The binder, an antibody Fv, covered a mostly helical surface of a DUF302 domain-containing protein from Cytophagia. Helices from near either end of the target chain formed most of this patch, mixing glutamates and lysines with aliphatic side chains, and neighbouring loops completed it.

Target sequence: MNTISRNFEGFDEVHLEELLKSNFKEIGFGVLHEIDFQETLQNKIGKDIGLYKQLQICNPSLAYEAIQLDPTIGIQLPCNVVIRKEENGLAVDIQSPLDSIPNNSPKDLRDMAEELTQKIEKLLEEIDN

Starting Fv: VH: QVQLQESGPGLVKPSETLSLTCTVSGFSVLDYAWHWVRQAPGKGLEWLGVINPLLETDYNTPFTSRLTISVDTSKNQFSLKLSSVTAADTAVYYCARSIYAYMEHWGQGTLVTVSS VL: EIVLTQSPDFQSVTPKEKVTITCRASQSVSDSLHWYQQKPDQSPKLLIKHATKLLSGIPSRFSGSGSGTDFTLTINSLEAEDAATYYCQQSLYLPTTFGQGTKLEIK

Co-folded model of the target and the binder:
């Protein structure tokens, strides 16, 4: 699994979430859904794990092509983003688009996934100042 | 090399629709977010709206009922239409590119005068 | 909407002087504030992104500082070609907004 991760010191969690959502749209990823694990686990089993929120992001063109090649790929879709509390700030973990396509994908689809992965890496650098 | 060039009529009559096109070279219009910004004579910059790679648009509040931003992929262009114009819409109109919400490349601008 | 208020609106300046322009946001925009230079009859040009990061090719006499609501653009030793109007822009919230501008003229 290709995971893109970065720590963010001095960020407010609400502002970081807003920056991520707006910048994902600008690089072609829609935010489809969110899961607040802190709230869910507190409500379901009475355990507080601290801030742990998952965003589900999707590039529709990549997803369409991947599903056409392998209908079972849907278990690896969409790309997940985790925002979590870390010792010295916040951490963001992002599933690479390279993990959202079949292993034997055509070169043009692999190139697209790699380009989107690079855009995500650059996005994290850009907002971290 | 990224190049942005605005084109369209320099004179538009009141109540009509202002139409402008920005021609993009060096990059695919589908790879970035594209903005329209205007500047009335002697005034500051006013952001109008944006279209993102998902082809979703966001418009500045005063323009939501009059403004349409769209993309023509076959010509590698994006466009602005502003309906029901008045003299207050006289301005230099700029197209600009962003990927992180700041505008690092700008067109040279085109003056549109709204007059009878 | 986030209002950005620049100061001063206008300043007549002498070459070699240090010039300071401020931008104050009506609420926190974190580091999502950018500075542009616009010379007469030209398009705006991005100078500084994310409050402090100077773009490649921009002279080192330009610098930016601040975070949250209060931001500053500094020109450490003004040159004649720096006569222009300067704008701040916030990009954290839509609609993205610009300050009203600060015009610098050479004395």
């Amino acid at each position: 699994m290709n995971t893109i991760s970065r720590n963010f010191e001095g960020f407010d969690e609400v502002h970081l979430e807003e920056l991520l959502k707006s910048n994902f749209k600008e690089i072609g990823f829609g935010v489809l859904h969110e899961i607040d694990f802190q709230e869910t686990l507190q409500n379901k089993i009475g355990k507080d794990i601290g801030l742990y929120k998952q965003l589900q992001i999707c590039n529709p063109s990549l997803a369409y092509e991947a599903i056409q090649l392998d209908p079972t790929i849907g278990i690896q879709l969409p790309c997940n983003v985790v925002i979590r509390k870390e010792e010295n700030g916040l951490a963001v973990d992002i599933q690479s688009p390279l993990d959202s396509i079949p292993n034997n994908s055509p070169k043009d689809l692999r190139d697209m996934a790699e380009e989107l992965t690079q855009k995500i890496e650059k996005l994290l650098e850009e907002i971290d100042n | 090399q990224v190049q942005l060039q605005e084109s369209g009529p320099g004179l538009v009559k009141p109540s009509e629709t202002l139409s402008l096109t920005c021609t993009v070279s060096g990059f695919s219009v589908l790879d970035y977010a594209w903005h329209w910004v205007r500047q009335a004579p002697g005034k500051g910059l006013e952001w109008l709206g944006v279209i993102n790679p998902l082809l979703e648009t966001d418009y500045n509040t005063p323009f939501t009922s009059r403004l349409t931003i769209s993309v023509d992929t076959s010509k590698n262009q994006f466009s602005l239409k502003l309906s029901s114009v008045t003299a207050a819409d006289t301005a230099v109109y700029y197209c600009a590119r962003s990927i992180y919400a700041y505008m690092e490349h700008w067109g040279q601008g085109t003056l549109v005068t709204v007059s009878s | 909407e986030i209002v950005l208020t620049q100061s001063p609106d206008f300043q007549s300046v002498t070459p070699k002087e240090k010039v300071t322009i401020t931008c104050r946001a009506s609420q926190s925009v974190s580091d999502s504030l950018h500075w542009y230079q616009q010379k007469p009859d030209q398009s705006p040009k991005l100078l500084i992104k994310h409050a402090t990061k100077l773009l490649s090719g921009i002279p080192s006499r330009f610098s930016g500082s601040g975070s949250g609501t209060d931001f500053t653009l500094t020109i450490n030793s003004l040159e004649a070609e720096d006569a222009a109007t300067y704008y701040c822009q916030q990009s954290l919230y839509l609609p993205t907004t610009f300050g009203q501008g600060t015009k610098l003229e050479i004395k």

All structures and binding effects described here came from computation, not experiment. Binder residues carry H: or L: for the heavy or light chain, target residues have no prefix, and numbering is sequential along each chain. Each candidate was compared with the parent sequence, the best design up to that point.

The first candidate, H:L54F/L:K53R, ranked lower than the start. H:Leu54 had rested against Gly28 and Pro60, while L:Lys53 lay on Asn129 and hydrogen-bonded to its backbone. The variant could not be placed reliably on the target. Either larger side chain might have fitted poorly, but their effects could not be separated.

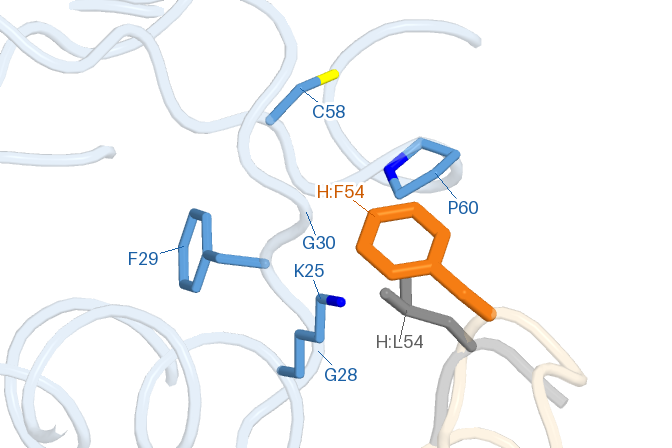
H:L54F is shown near target Gly28 and Pro60, with the old side chain in gray, the new one in orange and target residues in blue. The close-ups each come from a single predicted structure, whose polar contacts are dashed; only those that persist from model to model count as bonds in the text.

H:D31Y reduced predicted binding. In CDR-H1, H:Asp31 had made a backbone hydrogen bond to Lys119 while sitting near the like-charged Glu115. Tyrosine would remove that repulsion, yet it gave no dependable model of the complex. Perhaps an acidic side chain suited the neighbourhood of Lys119 better than a neutral ring.

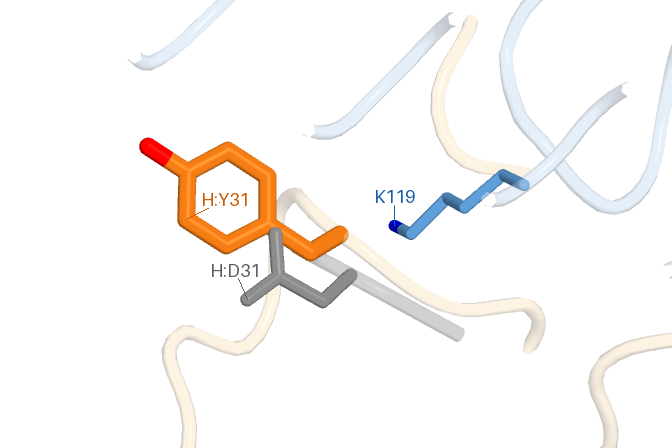
H:D31Y is shown beside target Lys119.

H:D31L/H:E56G also ranked lower. It removed the same aspartate along with H:Glu56, which had only grazed Lys25, and the binding geometry became uncertain. The result fitted a preference for acid at position H:31, although glycine could equally have loosened CDR-H2.

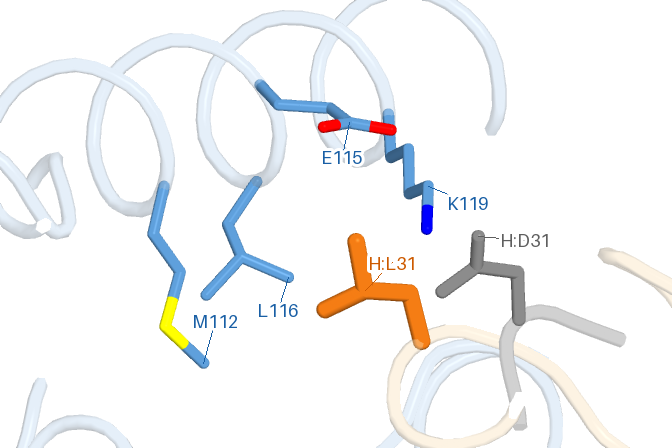
H:D31L appears with target Met112, Glu115, Leu116 and Lys119.

With H:A33Y, predicted binding was reduced. The methyl group of H:Ala33 had sat directly against Glu26, the residue that CDR-H3 held through hydrogen bonds. No trustworthy arrangement emerged for the tyrosine, which plausibly needed more room than this spot offered.

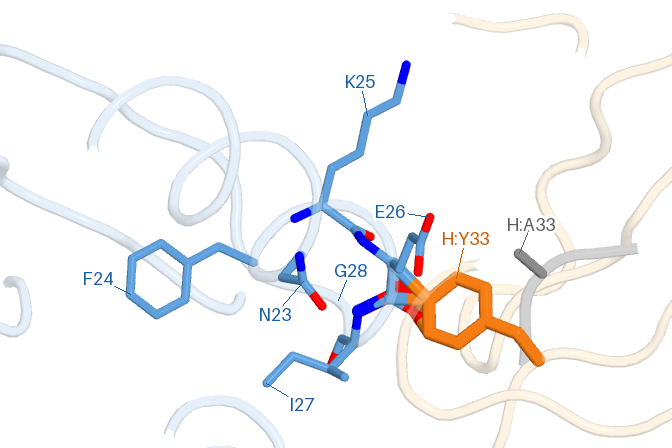
H:A33Y is drawn with the target stretch from Asn23 to Gly28.

L:D31H improved predicted binding and entered the parent sequence. Aspartate and histidine both lay against Asn129 and hydrogen-bonded to it, so the contacts alone did not explain the gain. One possibility was electrostatic relief, since the replacement took a negative charge away from a target segment bearing Glu125, Glu126 and Asp128.

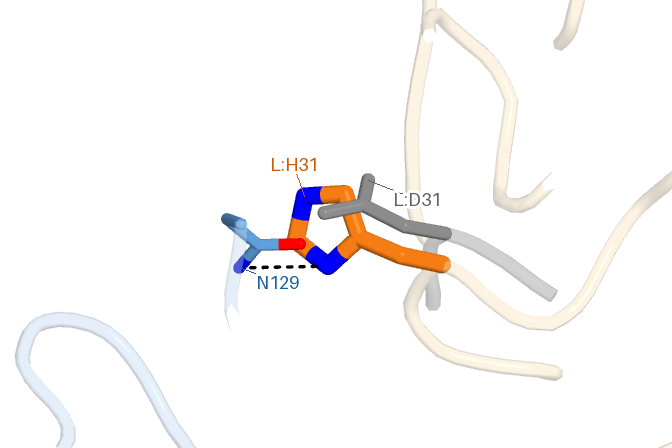
L:D31H is shown next to target Asn129.

H:E56F ranked far below this new parent sequence. The glutamate's glancing contact with Lys25 hardly accounted for so large a loss, and the phenylalanine could not be located with confidence. As the earlier glycine candidate had also fallen, an acid near Lys25 may have been useful even without a close pairing.

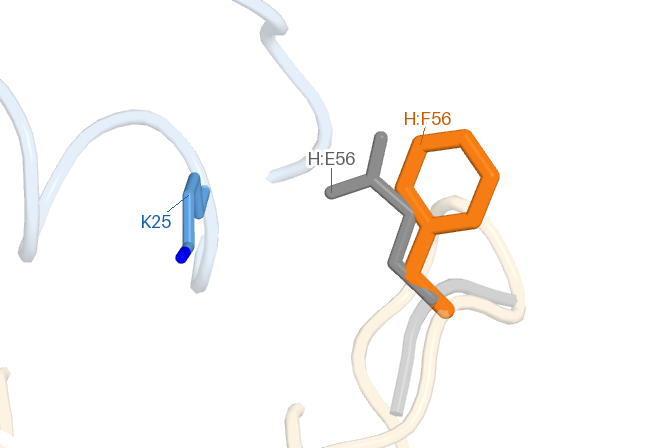
H:E56F appears alongside target Lys25.

H:A33N greatly reduced predicted binding. Alanine's contact with Glu26 gave way to an unreliable model. Both a polar amide and an aromatic ring had now fared worse here, suggesting that the space beside Glu26 called for a small side chain.

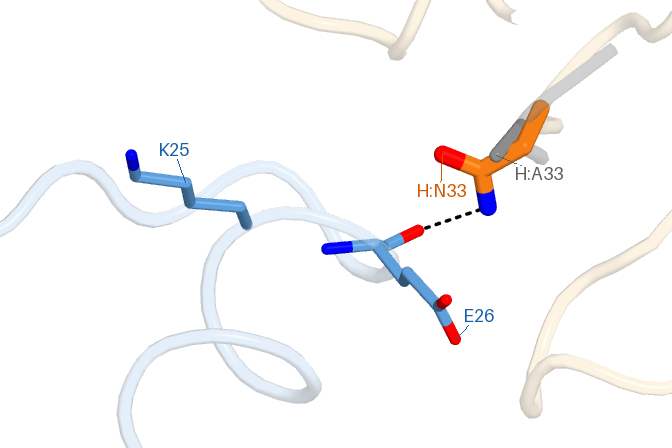
H:A33N is shown with target Lys25 and Glu26.

The pair H:Y100T/L:H31T ranked much lower. H:Tyr100 had bridged the two helices, lying across Lys122, Leu123 and Glu126 while its backbone bonded to Glu26, and L:His31 had engaged Asn129. The new contacts were too uncertain to read. Threonine would be expected to cover much less surface than the tyrosine ring, but losing the favourable histidine may also have contributed.

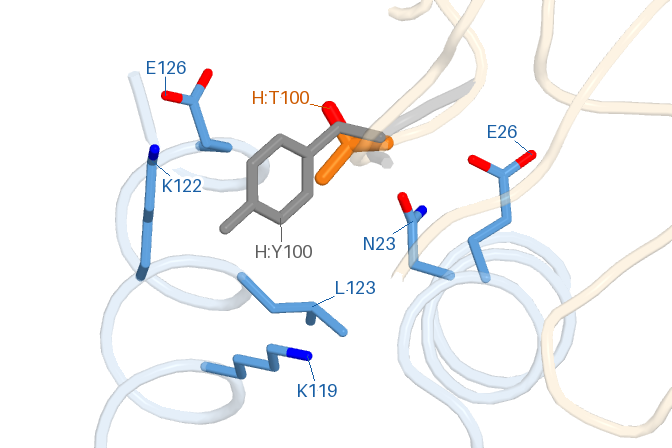
H:Y100T is drawn among target Glu26, Lys122, Leu123 and Glu126.

H:D31E/L:S30E left predicted binding essentially unchanged and was not kept. H:Glu31 reproduced both the aspartate's backbone bond to Lys119 and its closeness to Glu115, as might be expected of a conservative replacement. L:Glu30 retained the serine's contact with His15 and added a hydrogen bond to it, but L:Leu92 lost touch with that histidine. The gain and loss may have cancelled.

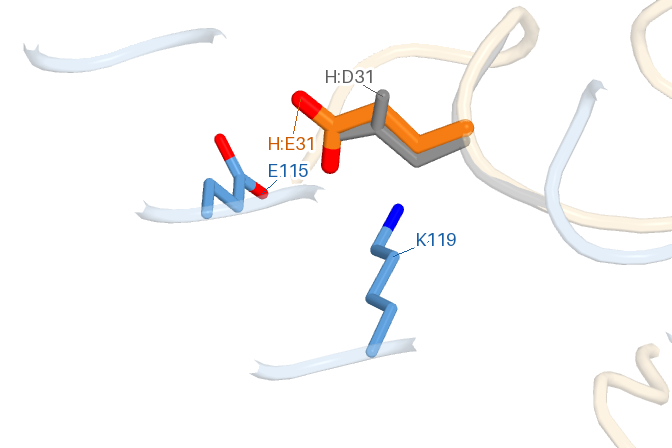
H:D31E appears with target Glu115 and Lys119.

H:I99Y ranked about level with the parent sequence, which stayed as it was. The isoleucine had made a nonpolar contact with Ile27, whereas the tyrosine merely brushed Glu26. H:Asp31 also lost its bond to Lys119 and its unfavourable approach to Glu115. Either these changes offset one another or the contacts counted for little.

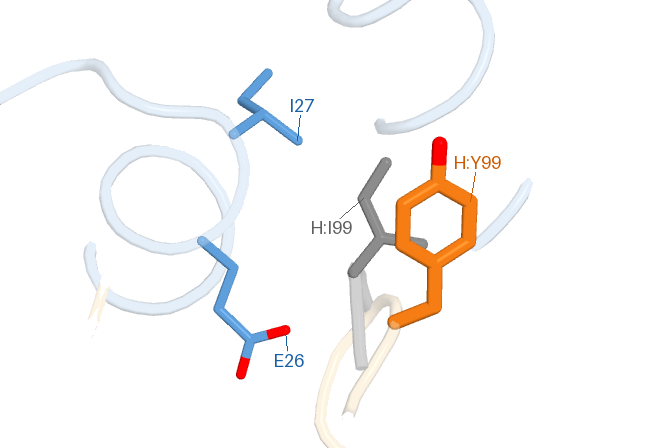
H:I99Y is shown near target Glu26 and Ile27.

H:A101L/L:Y93F ranked higher, and both replacements were carried forward. H:Leu101 preserved the alanine's backbone bond to Glu26 and added side-chain contact with it, a reminder that glutamate has methylene groups against which a leucine can settle. L:Phe93 leaned on Glu18, as the tyrosine had in the parent sequence. Meanwhile, Glu26 lost its contact with H:Ala33 and its bond to the H:Tyr100 backbone. The leucine's added surface was a plausible source of the gain, but neither replacement was tested alone.

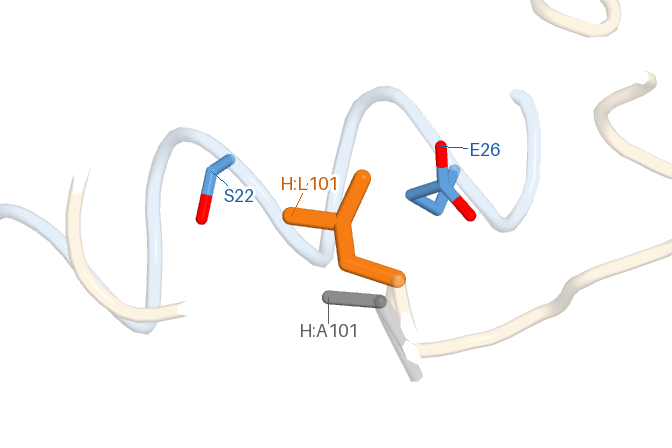
H:A101L is drawn beside target Ser22 and Glu26.

Predicted binding was reduced by H:Y102F/L:L92V. Lacking the hydroxyl, H:Phe102 still touched Glu126 but no longer hydrogen-bonded to it, and the shorter L:Val92 kept His15 but lost Leu19. H:Pro53 also parted from Gly28. H:Asn52 gained contact with Lys25, and backbone bonds formed from H:Tyr100 to Glu26 and from L:Ser28 to His15, apparently without compensating. Either trimmed side chain could have caused the decline.

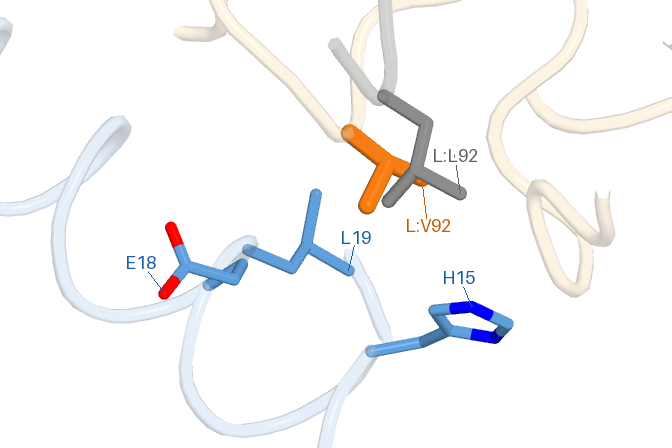
L:L92V appears with target His15, Glu18 and Leu19.

L:T96W greatly improved predicted binding and joined the parent sequence. The threonine in CDR-L3 had made no consistent target contact, and even the tryptophan only skimmed Glu26, so direct contact explained little. Around it, however, H:Ala33 and the H:Tyr100 backbone regained Glu26, and H:Leu101 reached Asn23. The large indole may have filled space between the variable domains and supported CDR-H3 against the target. The gain came even though H:Tyr102 lost its hydrogen bond to Glu126 and L:His50 no longer pressed against that residue.

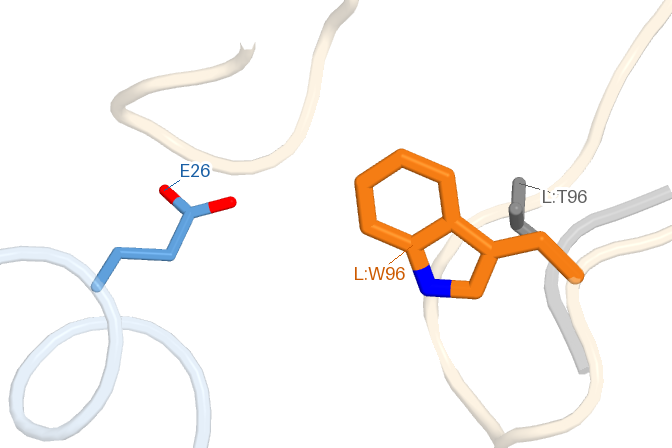
L:T96W is shown with target Glu26.

L:S32W/L:K49Y ranked far lower. L:Trp32 lay against Leu19 and Ile127, where serine had scarcely reached Leu19, and the heavy chain gained contacts with Lys25, Ile27 and Lys119. But the salt bridge from the framework residue L:Lys49 to Glu126 became a faint tyrosine contact. L:His31 also lost its bond to Asn129, L:Lys53 its bond to the Asp128 backbone, and L:Phe93 its contact with His15. Extra packing seemingly could not replace the polar interactions, though either replacement might have disturbed them.

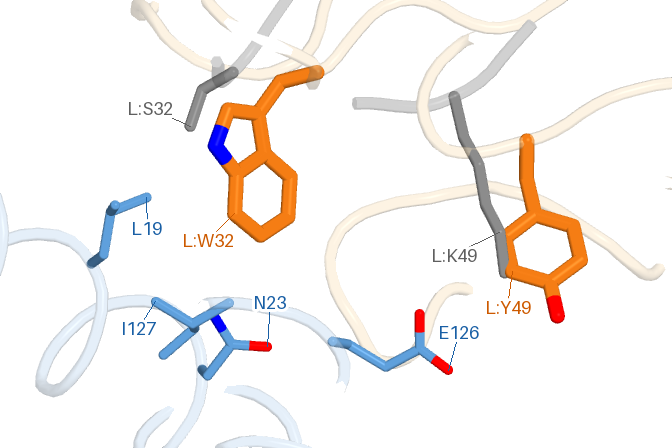
L:S32W/L:K49Y is drawn with target Leu19, Asn23, Glu126 and Ile127.

For H:S98Q/L:S30N, predicted binding was sharply reduced. H:Ser98 had hydrogen-bonded to Glu26, whereas the longer glutamine simply rested against it. Glu26 also lost H:Ala33 and the H:Tyr100 backbone bond, and H:Pro53 left Gly28. L:Asn30 settled against Phe11, where serine had lightly touched Phe11 and His15. Disruption around Glu26 seemed the likelier cause, although the pairing left that unproven.

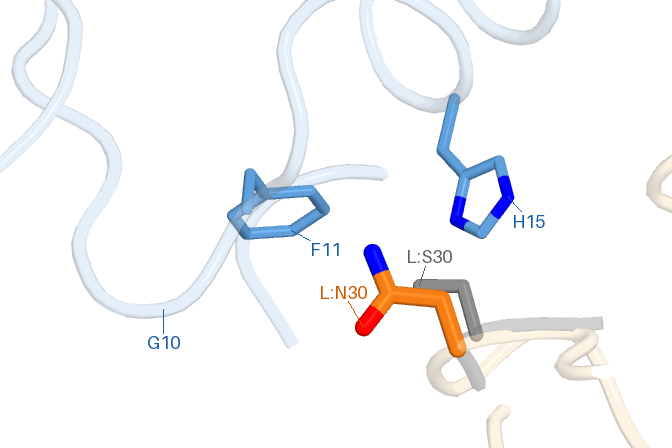
L:S30N appears near target Gly10, Phe11 and His15.

The best design overall carried H:A101L/L:D31H/L:Y93F/L:T96W. It ranked far higher than the start, and its interface was predicted with confidence.

Final Fv: VH: QVQLQESGPGLVKPSETLSLTCTVSGFSVLDYAWHWVRQAPGKGLEWLGVINPLLETDYNTPFTSRLTISVDTSKNQFSLKLSSVTAADTAVYYCARSIYLYMEHWGQGTLVTVSS VL: EIVLTQSPDFQSVTPKEKVTITCRASQSVSHSLHWYQQKPDQSPKLLIKHATKLLSGIPSRFSGSGSGTDFTLTINSLEAEDAATYYCQQSLFLPWTFGQGTKLEIK

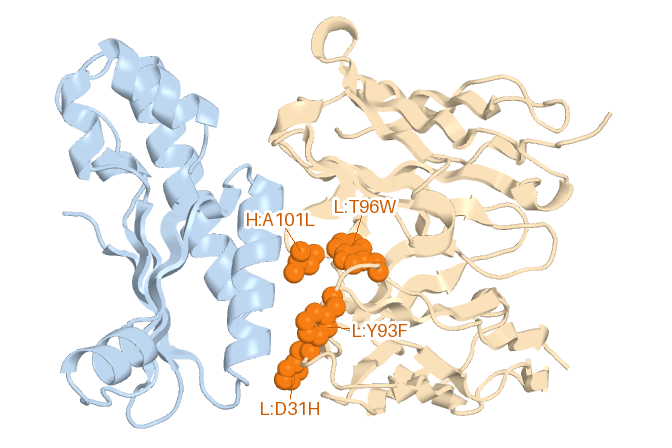
The final complex is shown with the target in pale blue, the binder in pale orange and the side chains that differ from the start as orange spheres.

Taken together, the predictions favoured a binder that fitted closely around target Glu26. That meant a small side chain at H:33, a short hydrogen-bonding one at H:98, and backbone bonds from H:Tyr100 and H:Leu101, whose aromatic and aliphatic side chains covered the two helices. Tryptophan at L:96 helped greatly, probably indirectly. Nonpolar residues lined the margins, with H:Pro53 and H:Leu54 near Gly28, and L:Leu92 and L:Phe93 over His15, Glu18 and Leu19.

At the target's acidic C-terminal end, the models favoured basic or hydrogen-bonding partners: L:Lys49 and L:His50 for Glu126, L:Lys53 for the Asp128 backbone, and histidine in preference to aspartate at L:31 for Asn129. They argued against enlarging H:Ala33 or putting aromatic rings in place of the acids at H:31 and H:56. With less certainty, because the replacements came in pairs, they also disfavoured lengthening H:Ser98, shrinking H:Tyr100 or L:Leu92, and trading the L:Lys49 salt bridge for aromatic bulk.